# Side-chain replacements in a minibinder against an Lrp/AsnC regulator

The target was an Lrp/AsnC family transcriptional regulator from a Nitrososphaeria archaeon.

Target sequence: MPVQAYVFIRALKGNANAVLRGVSRIKGVKSARMVTGRYDIVAFIEVESFEEIGKLVASRIHRVRGVQSTETAVVTT

Starting binder sequence: SDELEEEIRRRRYNVVIRLRPEGGKLRQRIYFPPVHRAKVDPEEARRAMMSWVEHVRRYGGLYAEDVARARRSIEAYVEAVKRARAAAAQ

Structure prediction before any mutation:
């Protein structure tokens, strides 16, 4: 069963569009959208296992230039 | 904004994990739902959350205190869920 999560991303000022494009290209990111409020972007993630989400957020999303912080909400069964 | 956060709470998201870059590593905080509203098998939750912490440590780097705190908090949460379910079954 695939594992799903929402990743809420705060981008450095002026970086939201570049972050959106960078995050959208990551394998496992099914969709990403600009949002208003405390966060700038929400990404929907689908991968094969829980360990892959931690790796993807830490080593792919956080390496996109301009990412300030993330909060991940894992969908559990 | 607040509407999106409330939507997340209404859905079956039991755990929220915040990551923030600091000093070349990541700082991590874990937010657990109320124990009585937990909808996940506690042993499955333990495995998943411990795996998450280990992967973030390995691939992003975590401060040792954040790792230790996360592991203690996960164990405490899992035990609290188990106790609540045992009491409800009586």
């Amino acid at each position: 069963m695939p594992v799903q999560a929402y990743v809420f991303i705060r981008a450095l000022k002026g970086n939201a569009n570049a972050v959106l494009r960078g995050v959208s290209r990551i394998k496992g990111v099914k969709s990403a959208r600009m949002v208003t409020g405390r966060y700038d972007i929400v990404a929907f993630i689908e991968v094969e296992s829980f360990e892959e989400i931690g790796k993807l957020v830490a080593s792919r999303i956080h390496r996109v230039r301009g990412v300030q912080s993330t909060e991940t909400a894992v969908v559990t069964t | 904004s607040d509407e999106l956060e409330e939507e997340i709470r209404r859905r079956r998201y039991n755990v929220v994990i915040r990551l923030r870059p600091e000093g070349g590593k990541l700082r991590q905080r874990i937010y657990f739902p109320p124990v009585h509203r937990a909808k996940v098998d506690p042993e499955e939750a333990r495995r998943a959350m411990m795996s998450w912490v280990e992967h973030v440590r390995r691939y992003g780097g975590l401060y040792a205190e954040d790792v230790a705190r996360a592991r203690r908090s996960i164990e405490a949460y899992v035990e609290a869920v188990k106790r609540a379910r045992a009491a409800a079954a009586q």

All structures and binding outcomes described here were predicted by computation rather than measured.

## 1. Glycine 60 to leucine

Gly60, in the binder's second helix, only grazed target Ala58. Computationally, the mutant carrying leucine here bound far more favorably than the starting design and became the baseline. Leu60 lay against target Ala58, His62 and Arg63, so added nonpolar contact probably helped. Farther away, binder Asn14 gained a backbone hydrogen bond to target Val74.

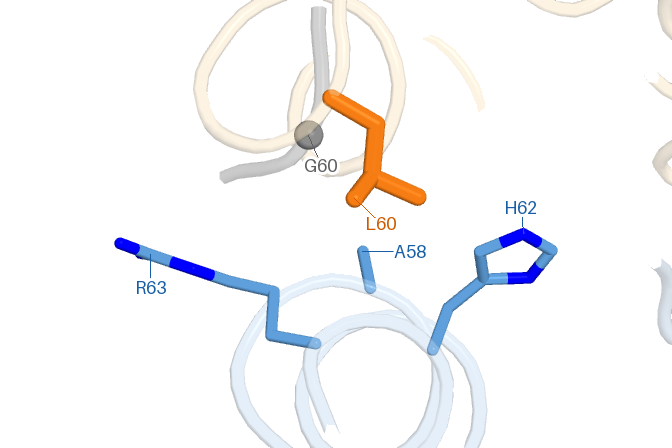
Glycine 60 to leucine beside target Ala58, His62 and Arg63, with the old residue gray, the new orange and the target's residues blue. The close-ups each come from a single predicted structure, whose polar contacts are dashed; a bond that most other predictions lack is treated as absent in the text.

## 2. Asparagine 14 to valine

Asn14, in the binder's first strand, touched target Val74 and paired with its backbone. The binder bearing valine was predicted to stick less well than the baseline, and asparagine stayed. Val14 kept both interactions and also reached target Thr76. Valine generally suits strands, and these contacts did not explain the decline.

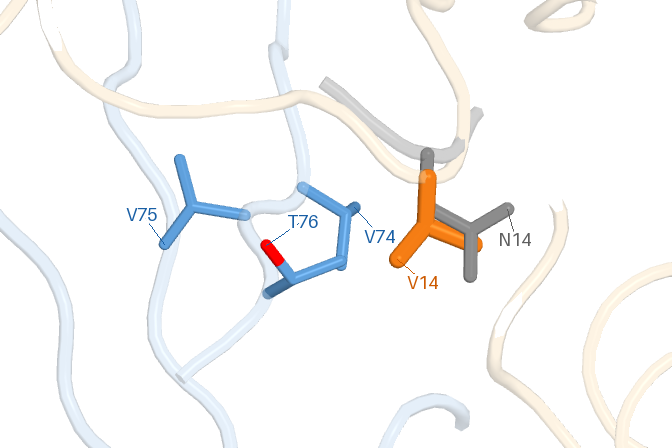
Asparagine 14 to valine beside target Val74, Val75 and Thr76.

## 3. Tyrosine 13 to isoleucine, arginine 18 to histidine, leucine 26 to glutamine

The binder's loop residue Tyr13 touched target Ala73 and Val74, while its strand residues Arg18 and Leu26 met target Glu71 and His62, respectively. Following these replacements, modelled binding was far weaker, and the mutant was set aside. It could not be placed reliably on the target. Packing may have suffered at several sites, but no single replacement could be blamed.

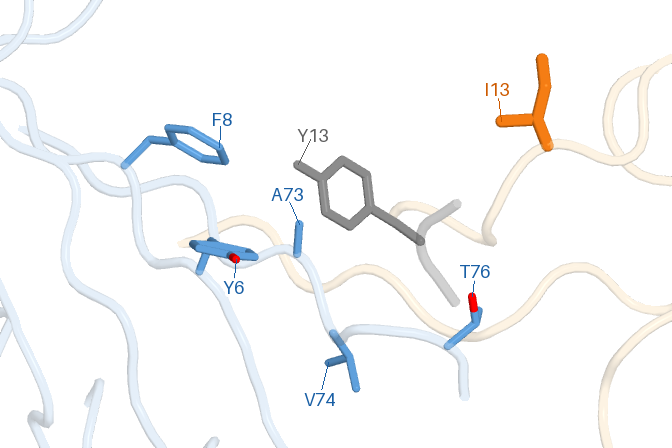
Tyrosine 13 to isoleucine, overlaid on the earlier pose near target Tyr6, Ala73 and Val74.

## 4. Isoleucine 17 to glutamine, leucine 19 to glutamine

In the binder's first strand, Ile17 and Leu19 made backbone hydrogen bonds to target Thr72 and Thr70, respectively, and Leu19 also touched target His62. In the calculation, this mutant bound far less favorably than the baseline and was dropped. No dependable complex emerged. Glutamine can make the same backbone bonds, which suggested that the strand also needed some nonpolar side-chain support.

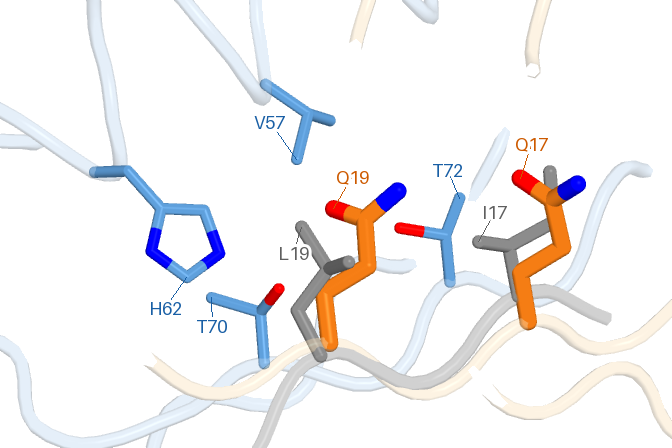
Isoleucine 17 and leucine 19 to glutamine near target His62, Thr70 and Thr72.

## 5. Histidine 55 to glycine

His55, in the binder's second helix, rested against target Gly54 and Lys55. The glycine mutant was expected to stick far worse than the baseline and was not kept. Its position on the target was uncertain. Removing the side chain may have cost packing or loosened the helix in this sequence background.

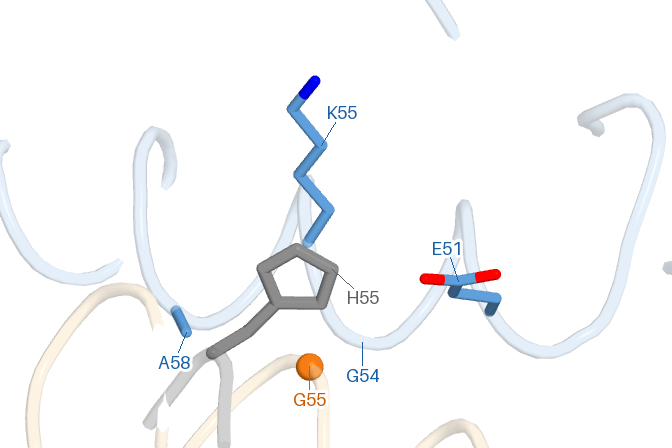
Histidine 55 to glycine opposite target Glu51, Gly54 and Lys55.

## 6. Asparagine 14 to valine, valine 15 to alanine, histidine 55 to glycine

Binder Asn14 and Val15 both paired with the backbone of target Val74. Val15 also touched target Phe50, and binder His55 met target Gly54 and Lys55. After the three replacements, the binder was predicted to bind far more strongly and became the baseline.

The backbone bonds survived, Ala15 no longer reached Phe50, and Gly55 only skimmed the target helix. Binder Arg11 gained a hydrogen bond to the backbone of target Thr76, while binder Ile17 and Leu19 reached target Val74 and Ala58, respectively. The smaller residues may together have let the binder settle differently. Two of these replacements had been harmful singly, but Ala15 was never tested alone, so the gain belonged to the combination.

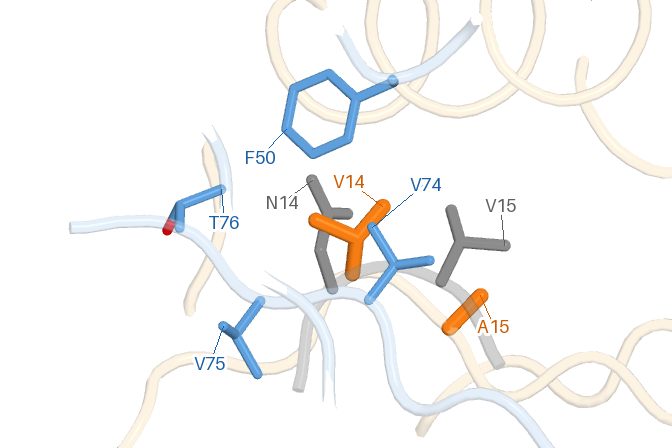
Asparagine 14 to valine and valine 15 to alanine near target Phe50 and Val74.

## 7. Methionine 49 to leucine, tryptophan 52 to phenylalanine

In the binder's second helix, Met49 had no lasting target contact, whereas Trp52 lay against target Ile53, Gly54, Val57 and Thr72. Computationally, the double mutant bound less favorably than the baseline, which was retained. Leu49 likewise found no steady partner, and Phe52 lost Val57. The smaller ring may have filled the site less fully, although this mutant did not isolate its effect.

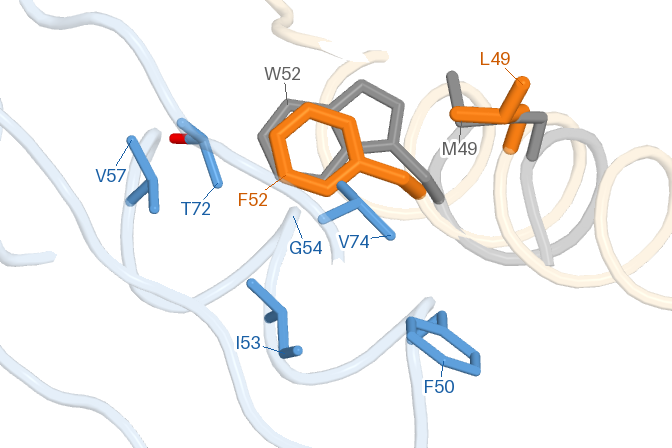
Methionine 49 to leucine and tryptophan 52 to phenylalanine near target Phe50, Ile53 and Val57.

## 8. Tyrosine 13 to valine

Tyr13, just before the binder's first strand, now touched target Ala73 and Val75. The binder bearing valine was predicted to hold far less well than the baseline and was discarded. Val13 kept both partners, but binder Arg11 lost its contacts with target Gln4, Val75 and Thr76. A short, branched side chain may have disturbed the loop that positioned this arginine.

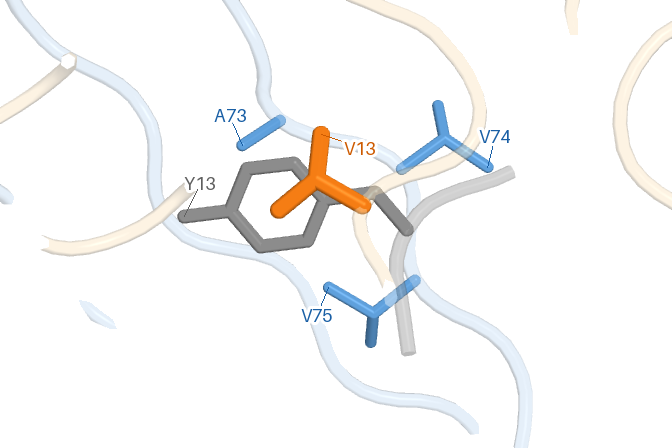
Tyrosine 13 to valine beside target Ala73, Val74 and Val75.

## 9. Tryptophan 52 to phenylalanine

Binder Trp52 spanned the target's helical Ile53, Gly54 and Val57 and its strand residue Thr72. Following this replacement alone, computed binding was far weaker, so tryptophan stayed. Phe52 traded Val57 for target Val74, and binder Arg11 lost hydrogen bonds to target Tyr6 and Thr76. Binder Glu54 also approached the like-charged target Glu51. In this background, the larger ring probably helped seat the whole binder.

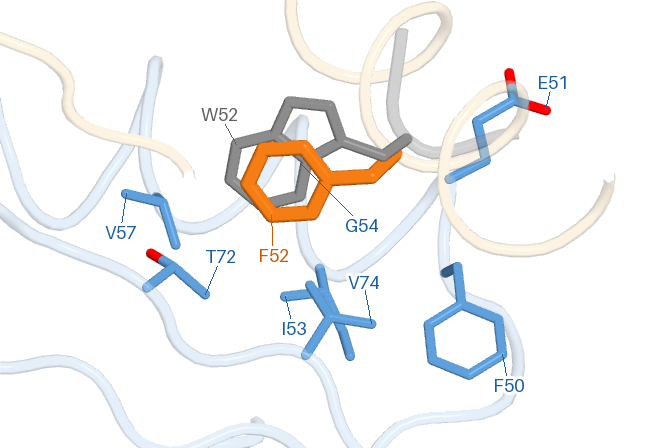
Tryptophan 52 to phenylalanine among target Ile53, Val57, Thr72 and Val74.

## 10. Glutamate 7 to valine, leucine 60 to glycine

Glu7, in the binder's first helix, hydrogen-bonded to target Tyr6, while binder Leu60 no longer made steady target contact. In the model, the mutant bound more favorably than the baseline and took its place.

Val7 lay against target Tyr6 and Phe8, and the restored Gly60 brushed target Ala58. Binder Asp2 and Glu3 gained salt bridges to target Arg38 and Arg33, respectively, although binder Ile8 lost contact with both aromatic rings. Nonpolar valine plausibly suited those rings better than a carboxylate, but the two replacements were not separated.

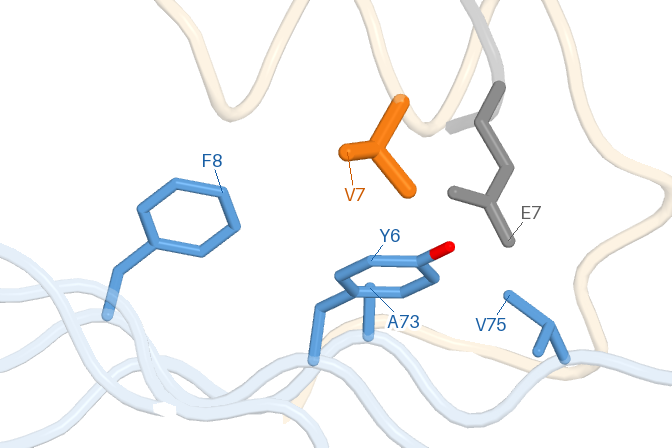
Glutamate 7 to valine near target Tyr6 and Phe8, with the old binder overlaid on the new pose.

## 11. Glutamate 3 to tryptophan, arginine 20 to glutamine

Glu3, in the binder's first helix, touched target Phe8 and Val35 and formed a salt bridge with target Arg33. The binder's strand residue Arg20 made only glancing contacts. The mutant was predicted to stick about as well as the baseline and was not adopted. Trp3 kept the packing without the salt bridge, and Gln20 met target Ser69. Either the bridge mattered little or other contacts offset its loss.

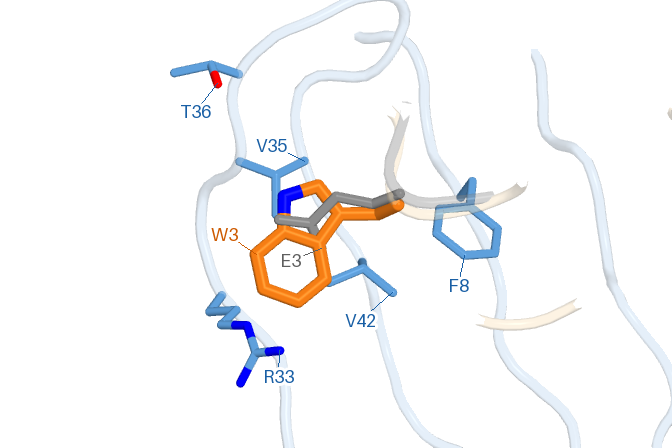
Glutamate 3 to tryptophan near target Phe8, Arg33 and Val35.

## 12. Arginine 18 to serine, leucine 19 to tyrosine, leucine 26 to tyrosine

On the binder's strands, Arg18 touched target Glu71, both leucines touched target His62, and Leu26 also reached target Ala58. With these replacements, predicted binding was weaker, and the baseline stood. Ser18 kept Glu71 and both tyrosines met His62, but the Ala58 contact passed to Tyr19. Binder Pro21 lost His62, suggesting that two bulky rings crowded this patch, though the serine could also have contributed.

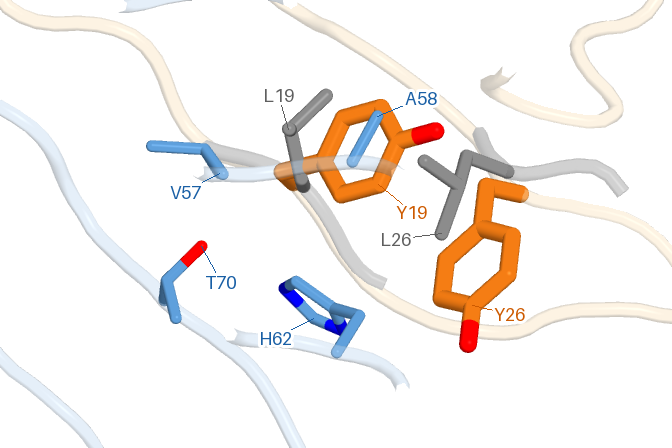
Leucines 19 and 26 to tyrosine near target Ala58, His62 and Thr70.

## 13. Glutamate 3 to glutamine, leucine 4 to isoleucine

In the binder's first helix, Glu3 contacted target Phe8, Arg33 and Val35, and Leu4 touched target Phe8, Tyr39 and Glu71. Computationally, the mutant bound comparably to the baseline, which was kept. Ile4 preserved leucine's contacts, whereas Gln3 merely brushed Phe8. The salt bridge to Arg33 again appeared dispensable.

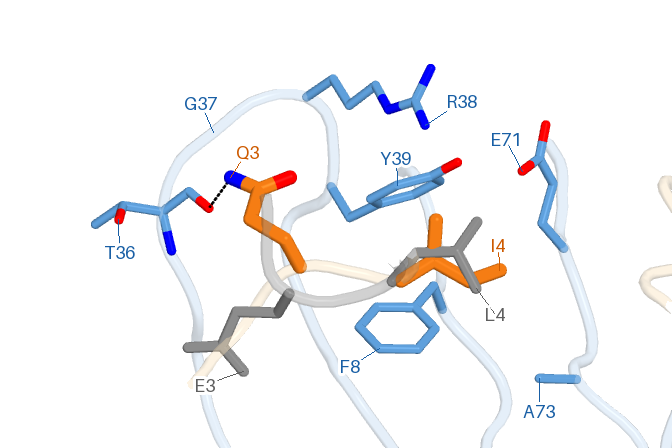
Glutamate 3 to glutamine and leucine 4 to isoleucine near target Phe8, Tyr39 and Glu71.

## 14. Leucine 19 to glutamine, tryptophan 52 to phenylalanine

Binder Leu19 touched target His62 and paired with target Thr70, while binder Trp52 contacted target Ile53, Gly54, Val57, Thr72 and Val74. The binder bearing both replacements was expected to stick about as well as the baseline, which remained in place.

Gln19 kept only the backbone bond, and Phe52 lost Val57 and Thr72. A new salt bridge between binder Arg18 and target Glu71 may have compensated, but the contacts did not fully explain why phenylalanine was tolerated this time.

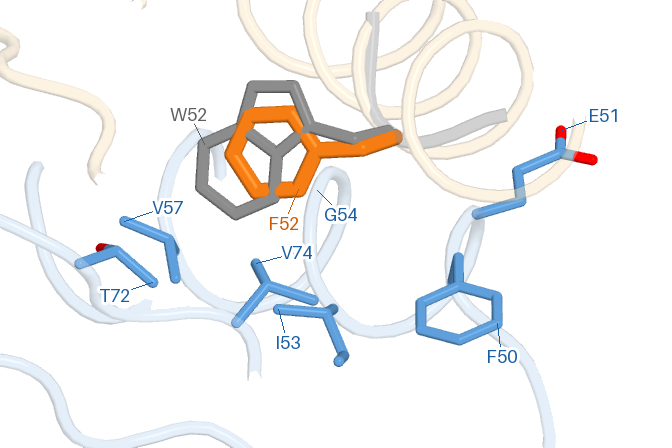
Tryptophan 52 to phenylalanine near target Ile53, Gly54 and Val74.

## 15. Arginine 12 to proline, arginine 18 to aspartate, leucine 19 to glutamate

The binder's loop residue Arg12 hydrogen-bonded to target Thr76 and Thr77, while its Arg18 and Leu19 touched target Glu71 and His62, respectively. Following the replacements, modelled binding was far weaker, and the mutant was rejected.

The binder shifted, leaving Pro12 without steady contact. Asp18 took over the backbone bond to target Thr70, and Glu19 moved to target Ser69. Proline lacks an amide hydrogen, and the new acids may have been repelled by Glu71, so either could have upset the strand pairing.

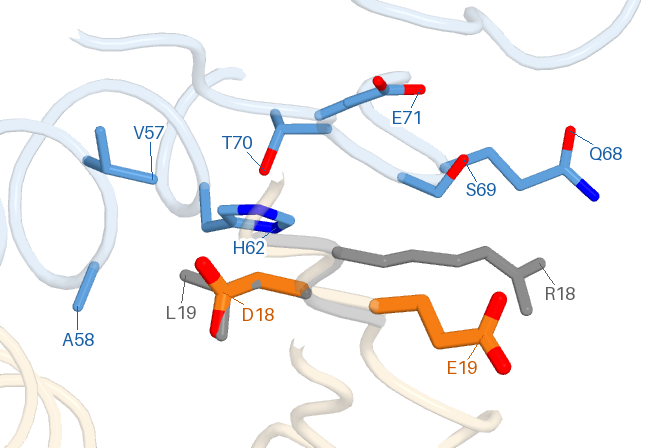
Arginine 18 to aspartate and leucine 19 to glutamate near target His62, Ser69, Thr70 and Glu71.

## 16. Aspartate 2 to tryptophan, tryptophan 52 to leucine, glycine 55 to glutamate

Near the binder's amino terminus, Asp2 formed a salt bridge with target Arg38. Binder Trp52 spanned the target's helix and strand, and binder Gly55 skimmed that helix. In the calculation, this mutant bound less favorably than the baseline and was not kept.

Trp2 exchanged the bridge for contacts with target Tyr6, Arg33 and Val42. Leu52 reached only target Ile53 and Gly54, and Glu55 met target Glu51 and Gly54. Reduced packing and neighboring negative charges were both plausible causes.

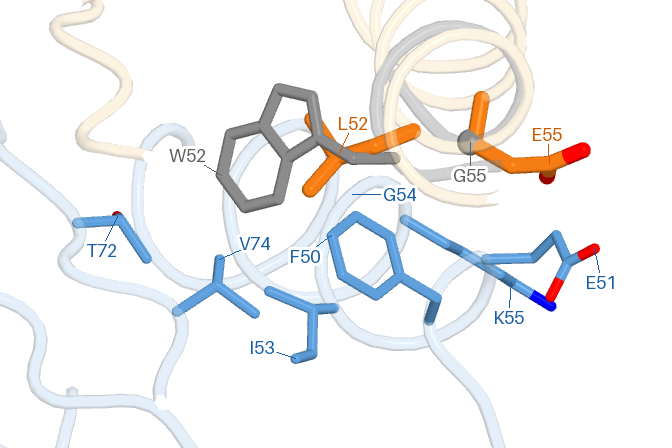
Tryptophan 52 to leucine and glycine 55 to glutamate near target Glu51, Ile53 and Gly54.

## The final design and the target's preferences

Mutant 10 was the best overall, with a confidently modelled interface and far better predicted binding than the start. It carried glutamate 7 to valine, asparagine 14 to valine, valine 15 to alanine and histidine 55 to glycine.

Final binder sequence: SDELEEVIRRRRYVAVIRLRPEGGKLRQRIYFPPVHRAKVDPEEARRAMMSWVEGVRRYGGLYAEDVARARRSIEAYVEAVKRARAAAAQ

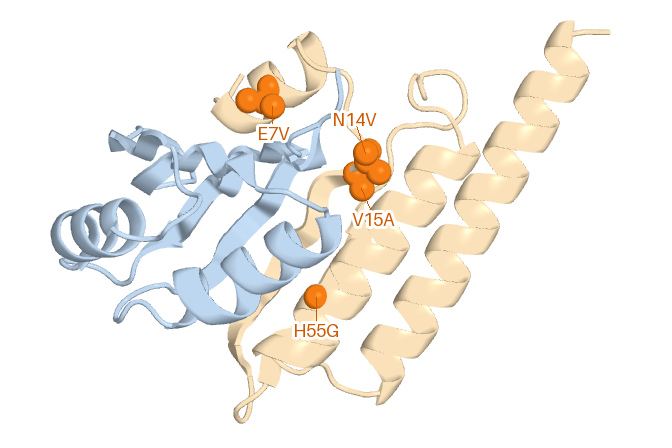
The final complex, with the target pale blue, the binder pale orange and side chains that differ from the start as orange spheres.

The predictions favored a binder whose residues 12 to 19 paired with the backbone of target Thr70, Thr72, Val74 and Thr76, with tyrosine at binder position 13 and binder Arg11 bonded to target Gln4 and Tyr6. Aliphatic residues at binder positions 4 and 7 suited the aromatic patch around target Phe8, whereas the salt bridge from binder Glu3 was optional.

Against the target's helix, tryptophan was the most dependable residue at binder position 52, although phenylalanine was tolerated in one combination. Leucines at binder positions 19 and 26 suited the surface around target His62. Small residues at binder positions 15 and 55 were favored as a set with Val14, and Leu60 helped early but was later dispensable.

The predictions disfavored valine at binder position 13, along with combinations that made both 17 and 19 polar, put tyrosines at 19 and 26, or joined proline at 12 with acids at 18 and 19. Several replacements fared differently in different company, so each was best judged in the sequence that would carry it.